A patch of protein where acidic, basic and nonpolar side chains lie side by side poses a mixed problem: a binder must cover the greasy groups while giving the polar ones partners as good as the water they lose. The patch here spans strands, loops and a short helix of ribonuclease P protein component 1 from the Asgard group, and the binder is an antibody Fv. All structures and effects on binding are computed predictions, not measurements.

Target sequence: MTITPRNLIGHELVGLKAHVCDSRDPTLICRSGKIIGESKEMITLDTDTGNVLLPKSVCVFDITLPDRTVVRVDGEYLQGRPEDRLKKRLSRRW

Starting Fv: VH: EVQLVESGAEVKKPGSSVKVSCKASGYTFTSYTYHWVRQAPGQGLEWMGGIVPSTGKAYYAQKFQGRVTITADESTSTAYMELSSLRSEDTAVYYCARPDESGGNGLLVWGQGTTVTVSS VL: QSALTQPASVSGSLGQSVTISCTGTSSNIGSYFGVSWYQQHPGKAPNLMIYETNRQPGVSNRFSGSKSGNTASLTISGLQAEDEADYYCSSFDISKGVVFGGGTKLTVL

A model of the two together, with the target as the first chain:
């Protein structure tokens, strides 16, 4: 299935490029790199100078899709595993 | 060489203002955020605030809200911190610092510190 | 008053190990925010040593960081004279922003 802005929340994020465009923790803003790991609460970026752990709940991400579309996502909506996020979205009647 | 160079020491009277500069070199200025941390004599470190130069958005610790103004000038690769209504307890070394791309919320690159003395 | 609590001082003999604690709350260390450790020698700017368990380039493997619940720890093994310095922990607090511990003076005996 082609990843799109509409299905991004339910899609596995590893391999996509992300940029922190805003955060409640301002030391995390401007962090950019390839997503190499994801846990319930955290995203791991591989940056030019090493790995950075980013709490989902405090960051707003610009995620670049394979077709070069950039999607701005509040990290609060990315909490949990992809399958859990999709289930929660459906129960809220998007 | 990656570095942050701060302006020179200042001696100020109570009630005045001080503006400290922090010039970045050796890398792209707008790729990072810049933060101000102060240290009173014999005391610990205290975060004052920071700025995102690419957007101009500044962040302030609540203790300093209303007295501190943090700005950035992309054309000179320089961040600024201005502290107003100075008191003797504002006597401290004022550092600028920026995070590492890899270090999470750690402040990796530090300026040499600017001593600000507030005395009558 | 510091948002993160550190002992005011610790001491150890050459070659021994010491552990410096840093205790916060569920709004900072007890959450998913990272913990940083800084070393500061007299008259110098702080030097970032560790973020979580990741040592910065050039930092000896004698330095290690850990976290459990609301408490982070810096352990320094094989103490050397140059380790005598002030050590600060730092994290992010949901309501206060970036916070530091009060600092710990390490004396090498």
């Amino acid at each position: 299935m082609t990843i799109t802005p509409r299905n991004l929340i339910g899609h596995e994020l590893v391999g996509l490029k992300a940029h922190v465009c805003d955060s409640r923790d301002p030391t995390l803003i401007c962090r950019s790199g390839k997503i190499i790991g994801e846990s319930k609460e955290m995203i791991t970026l591989d940056t030019d100078t090493g790995n950075v752990l980013l709490p989902k709940s405090v960051c707003v991400f610009d995620i670049t899709l394979p077709d070069r579309t950039v999607v701005r996502v509040d990290g609060e909506y990315l909490q949990g595993r992809p399958e859990d996020r999709l289930k929660k979205r459906l129960s809220r009647r998007w | 060489e990656v570095q942050l160079v701060e302006s020179g020491a200042e001696v100020k009277k109570p009630g005045s203002s001080v503006k400290v500069s922090c010039k970045a070199s050796g890398y792209t200025f707008t790729s990072y955020t810049y933060h101000w941390v102060r240290q009173a004599p014999g005391q610990g470190l205290e975060w004052m605030g920071g700025i995102v130069p690419s957007t101009g958005k500044a962040y302030y610790a609540q203790k300093f809200q209303g007295r501190v103004t943090i700005t950035a000038d992309e054309s000179t690769s320089t961040a600024y911190m201005e502290l107003s209504s100075l008191r003797s307890e504002d006597t401290a070394v004022y550092y600028c610092a920026r995070p590492d791309e890899s270090g999470g919320n750690g402040l990796l690159v530090w300026g040499q510190g600017t001593t600000v003395t507030v005395s009558s | 008053q510091s948002a993160l609590t550190q002992p005011a001082s610790v001491s150890g003999s050459l070659g021994q190990s010491v552990t410096i604690s840093c205790t916060g709350t569920s709004s900072n260390i007890g959450s998913y925010f990272g913990v940083s450790w800084y070393q500061q020698h007299p008259g110098k700017a702080p030097n970032l040593m560790i973020y979580e368990t990741n040592r910065q380039p050039g930092v000896s493997n004698r330095f290690s960081g850990s976290k459990s619940g609301n408490t982070a720890s810096l352990t320094i093994s094989g103490l050397q004279a140059e380790d005598e310095a002030d050590y600060y922990c730092s994290s992010f607090d949901i309501s206060k922003g970036v916070v530091f511990g009060g600092g710990t003076k390490l004396t090498v005996l």

Numbering runs sequentially along each chain, and binder residues are labelled heavy or light. Each mutant is made from, and compared with, the best design so far, called the parent sequence.

Heavy L107->F is predicted to leave the complex about as stable as before. The leucine, in CDR-H3, only grazes T27 in the target's helix, whereas the larger ring rests against it. The added contact brings no clear benefit, and leucine stays.

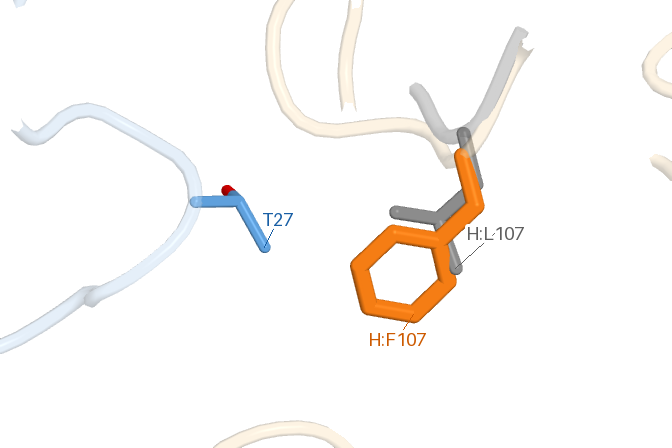
Heavy L107->F beside target T27, with the old side chain gray, the new one orange and target residues blue. Only one of the repeated predictions is pictured each time, with dashes for its possible hydrogen bonds; the text follows the consensus of the predictions, so the two can differ.

With heavy G103->V, predicted binding improves greatly. This CDR-H3 glycine has no steady contact, and valine merely brushes target R31, so contacts hardly explain the gain. A branched residue may restrict a flexible loop to a shape suited to binding. The mutant becomes the parent sequence.

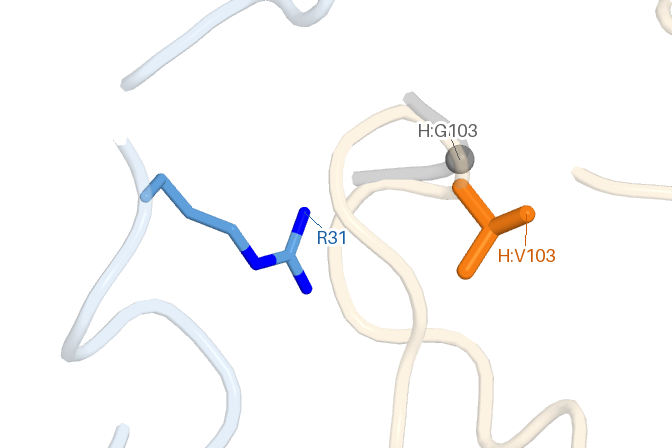
Heavy G103->V beside target R31.

Swapping in light F33->S is expected to make a weaker binder. The CDR-L1 phenylalanine lies against target P55 and V58, while serine keeps no lasting contact. A small hydroxyl side chain is probably poor cover for this nonpolar patch, and phenylalanine is retained.

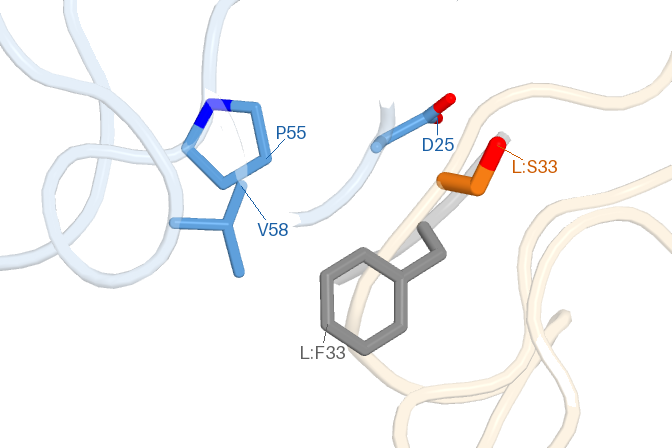
Light F33->S with target D25, P55 and V58.

The mutant heavy N105->S is classed as affinity-enhancing in the predictions. Both side chains sit in CDR-H3 at the fringe of target D25, T27, L28 and R31, so the contacts offer no explanation. The smaller serine may simply fit more easily. It joins the parent sequence.

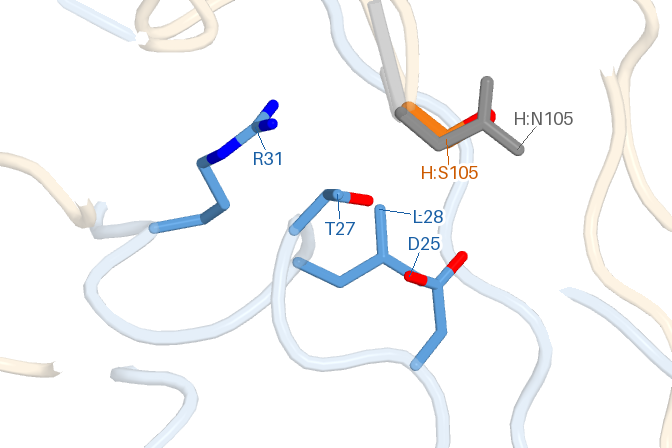
Heavy N105->S with target D25, T27, L28 and R31.

Light F92->N is predicted to destabilize the complex severely. The CDR-L3 ring leans on target R24 and D25, but the asparagine mutant cannot be placed reliably on the target. There are therefore no new contacts to interpret, and the substitution is dropped.

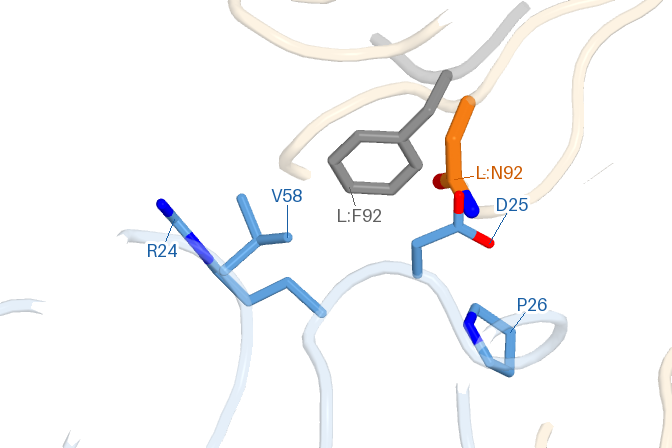
Light F92->N with target R24, D25, P26 and V58.

With heavy E101->Q and light Y32->V together, modelled binding improves. The CDR-H3 glutamate hydrogen-bonds to target T49 but sits near the like charge of target D48. Neutral glutamine keeps the backbone bond to target R31, lies against target T47, and hydrogen-bonds to the backbone of target C30 and S32. In CDR-L1, valine retains the tyrosine's contacts with target E41 and P55, giving up target M42 and a hydrogen bond to target S57. Relief of repulsion is a plausible contributor, though this pair cannot apportion the credit. Both substitutions enter the parent sequence.

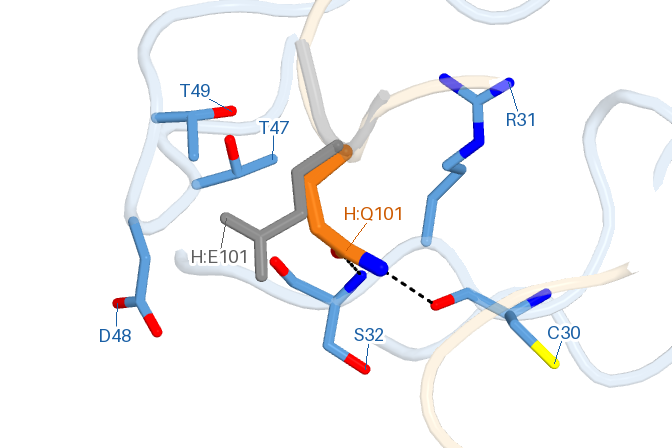
Heavy E101->Q with target C30, R31, S32, T47, D48 and T49.

Swapping in light I94->W gives a binder predicted to be about equally good. The CDR-L3 isoleucine touches target R24 and bonds to it through its backbone. Tryptophan still touches that arginine and reaches target V58, but loses the hydrogen bond. Gain and loss may cancel, and isoleucine stays.

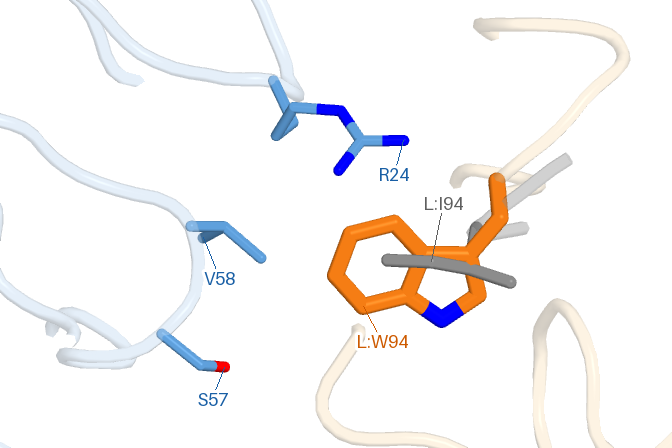
Light I94->W with target R24, S57 and V58.

The double mutant light F92->W and light I94->L is computed to be affinity-reducing. Tryptophan keeps the old ring's contacts, adding target P26 and a hydrogen bond to the backbone of target R24. Leucine, however, loses the backbone bond to that arginine and only skims it, and heavy W47 parts from target P26. The larger ring may displace its neighbours, but either substitution could be responsible. Neither is kept.

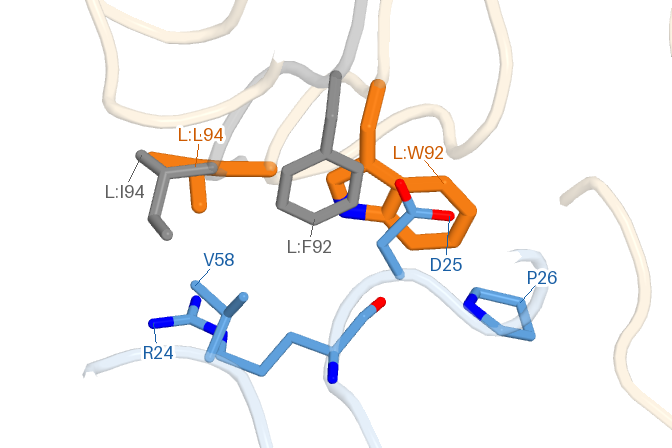
Light F92->W and light I94->L with target R24, D25, P26 and V58.

Heavy Q101->I strongly destabilizes the modelled complex. Glutamine's hydrogen bonds to target C30, R31 and S32 vanish, leaving isoleucine loosely near target R31, T49 and V52. Neighbouring heavy S102 also loses its backbone bond to target T49. A hydrocarbon side chain cannot satisfy a strand's exposed backbone groups, which probably explains the cost. Glutamine stays.

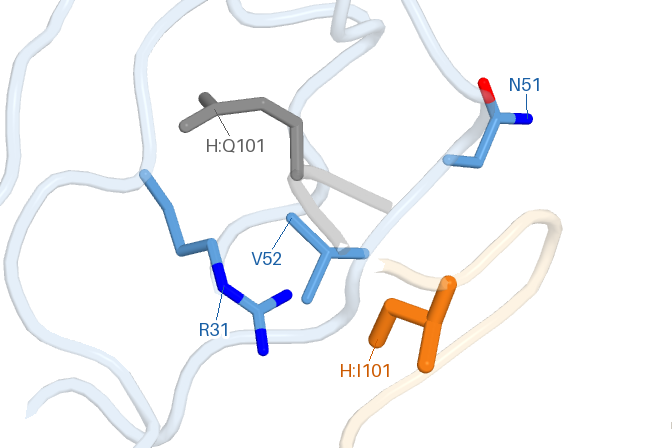
Heavy Q101->I with target R31, N51 and V52, the old binder superposed on the new pose.

With heavy D100->E, predicted binding holds steady. Either CDR-H3 acid bonds through its backbone to target R31, and both touch and hydrogen-bond to target T49. The site seems to have room for an extra methylene, and the parent sequence is unchanged.

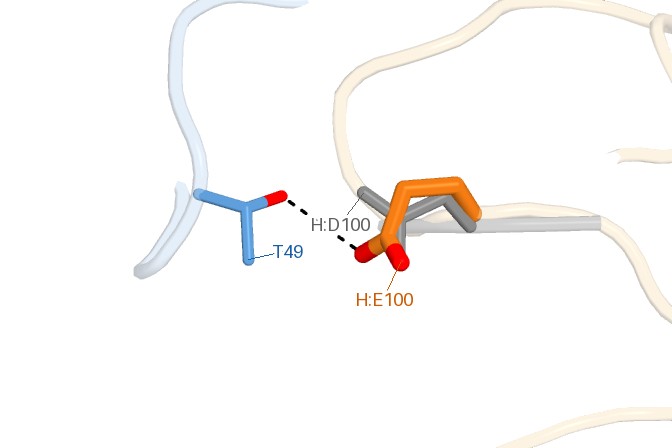
Heavy D100->E beside target T49.

Swapping in heavy S102->T and light V32->Y is expected to leave a far weaker binder. The CDR-H3 serine hydrogen-bonds to both the backbone and side chain of target T49. Threonine remains against target T49 and G50 without those bonds, and heavy D100 loses its hold on target T49 too. The returning tyrosine regains target M42 and S57. Threonine's extra methyl may upset a closely fitted polar network, although its effect is not isolated. Both are discarded.

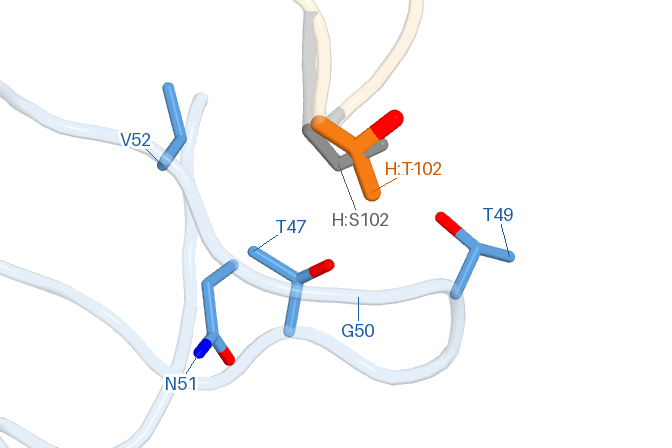
Heavy S102->T with target T47, T49, G50, N51 and V52.

The mutant carrying heavy D100->Y and light V32->K is predicted to be sharply affinity-reducing. In the parent sequence, the aspartate engages target R31 and T49, and the valine meets target E41 and P55. No trustworthy arrangement of the mutant complex emerges, so neither the added bulk nor the new charge can be singled out. Neither goes forward.

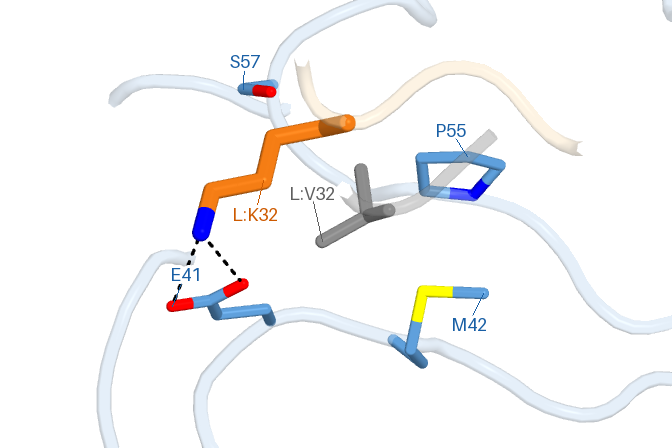
Light V32->K with target E41, M42, P55 and S57.

Heavy Y32->I leaves the computed stability of the complex essentially unchanged. This CDR-H1 tyrosine just reaches target C30, and isoleucine makes similarly faint contact with target C30 and R31. So peripheral a position appears not to need a ring, though the parent sequence keeps it.

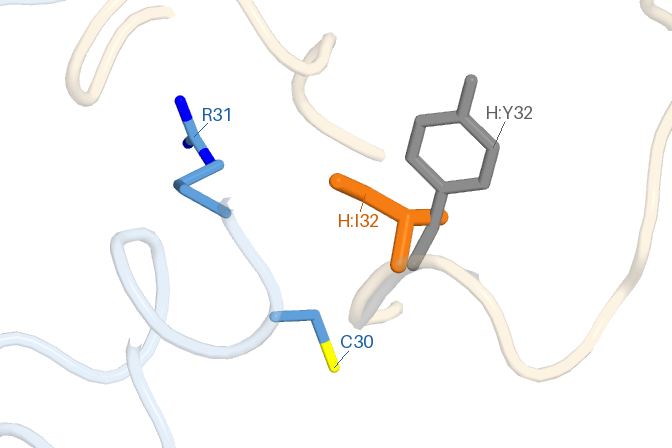
Heavy Y32->I with target C30 and R31.

With heavy T30->S and heavy S102->E, predicted binding weakens greatly. The CDR-H1 residue grazes target C30 either way. Glutamate keeps its backbone bond to target T49 but loses serine's other bonds there and the contact with target G50. Heavy D100 also lets go of target T49, and heavy Q101 of target S32. The contacts point toward the long, charged glutamate as the cause without proving it. The parent sequence stands.

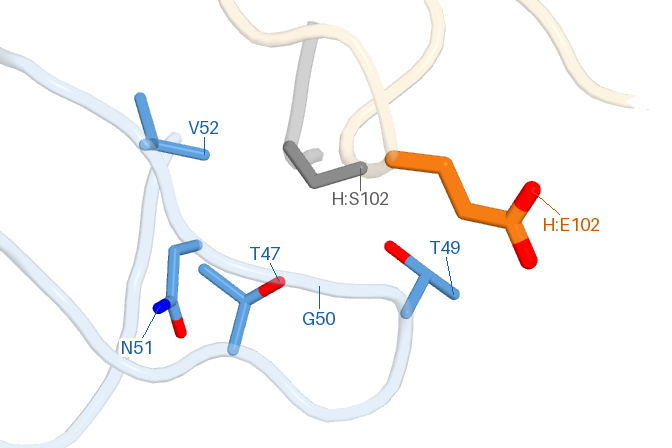
Heavy S102->E with target T47, T49, G50, N51 and V52.

Swapping in heavy V52->Q is expected to give a comparable binder. The CDR-H2 valine sits against target I29, and glutamine preserves that contact while extending to target C30. Its methylenes may stand in for valine's nonpolar surface. Valine is retained.

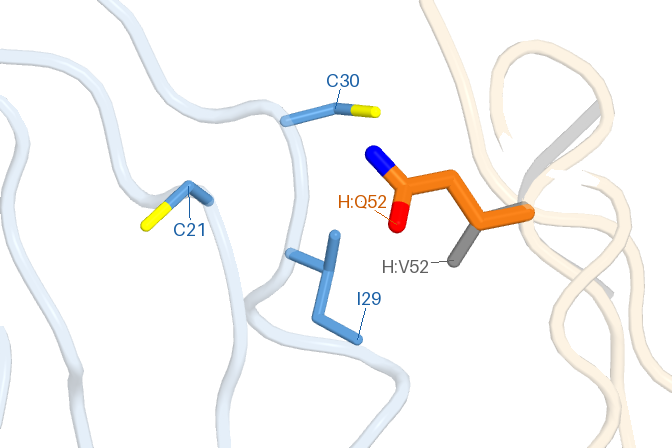
Heavy V52->Q with target C21, I29 and C30.

The mutant light F92->R is classed as strongly affinity-reducing in the predictions. Arginine contacts target D25 and P26 and hydrogen-bonds to the backbone of target R24, but neither it nor light I94 now nestles against that residue. Bringing a long, positive side chain near a target arginine may cost more than the new bond returns. It is not kept.

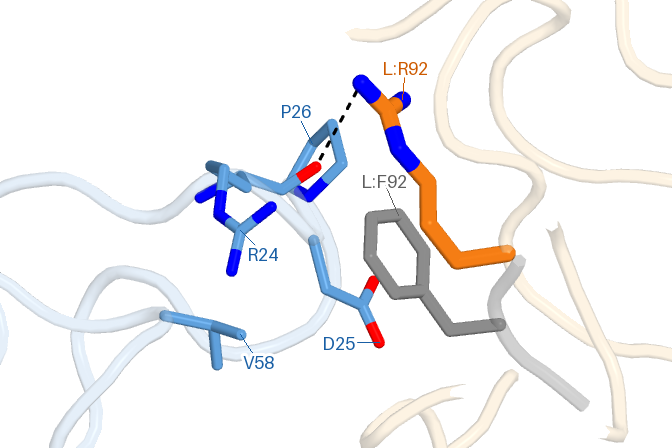
Light F92->R with target R24, D25, P26 and V58.

Heavy S31->D with heavy L107->I leaves the modelled complex about as stable. The CDR-H1 position brushes target C30 before and after, while isoleucine loses leucine's slight touch on target T27. Both positions seem to contribute little directly, and neither substitution is carried forward.

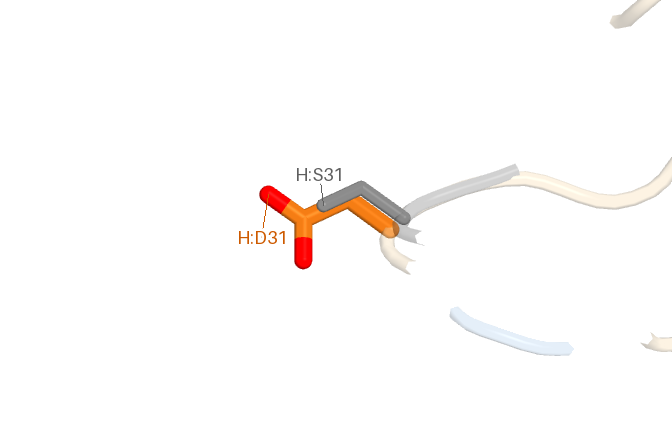
Heavy S31->D, with no target residue near enough to be drawn.

With light F92->S, computed binding holds roughly steady. Serine gives up the ring's contact with target R24 but stays against target D25 and hydrogen-bonds to it, as heavy S105 now does too. These polar bonds may compensate for the lost surface, so an aromatic ring is apparently not essential here. The parent sequence keeps phenylalanine.

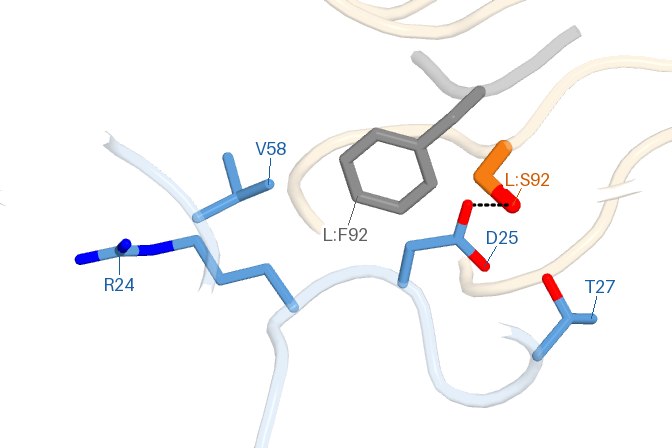
Light F92->S with target R24, D25, T27 and V58.

The best design in the series carries heavy E101->Q, heavy G103->V, heavy N105->S and light Y32->V. It is predicted to bind far better than the starting Fv, and its interface is modelled with confidence.

Its sequence: VH: EVQLVESGAEVKKPGSSVKVSCKASGYTFTSYTYHWVRQAPGQGLEWMGGIVPSTGKAYYAQKFQGRVTITADESTSTAYMELSSLRSEDTAVYYCARPDQSVGSGLLVWGQGTTVTVSS VL: QSALTQPASVSGSLGQSVTISCTGTSSNIGSVFGVSWYQQHPGKAPNLMIYETNRQPGVSNRFSGSKSGNTASLTISGLQAEDEADYYCSSFDISKGVVFGGGTKLTVL

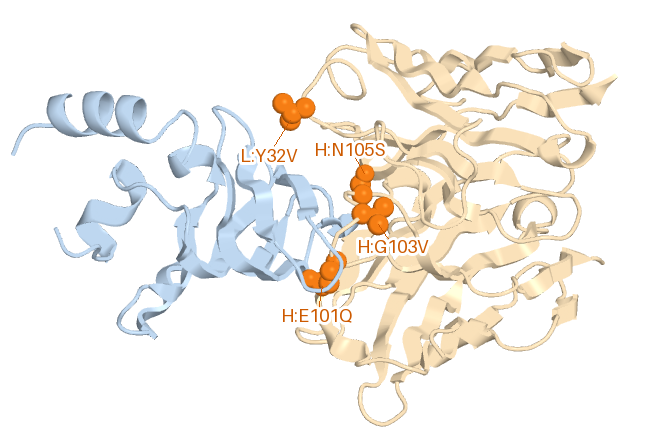
The whole final complex, target pale blue and binder pale orange, with side chains that differ from the start as orange spheres.

The predictions favor a CDR-H3 that hydrogen-bonds to both the target strand from C30 to S32 and the target loop at T49. That means a neutral amide at heavy 101, serine at heavy 102, and either acid at heavy 100. Valine at heavy 103 and serine at heavy 105 help despite scant contact, perhaps by shaping the loop. Isoleucine at heavy 101 is best avoided, and larger residues at heavy 102 are suspect, though seen only alongside other substitutions. The pairing of tyrosine at heavy 100 with lysine at light 32 also fares badly.

Around this loop, the favored design covers the target's P26, T27 and I29 with heavy T33, H35, W47, V52 and Y59, and pairs heavy K57 with target D22; of these, only heavy 52 is varied, and it tolerates glutamine. On the light chain, the predictions favor a nonpolar ring at 33 over target P55 and V58, with valine at 32 supported only in combination. Light 94 lies against target R24 as either isoleucine or tryptophan. Light 92 is selective in a way size alone does not explain, accepting phenylalanine or serine but not asparagine or arginine. Extra contact from heavy 52 or heavy 107 brings no predicted gain.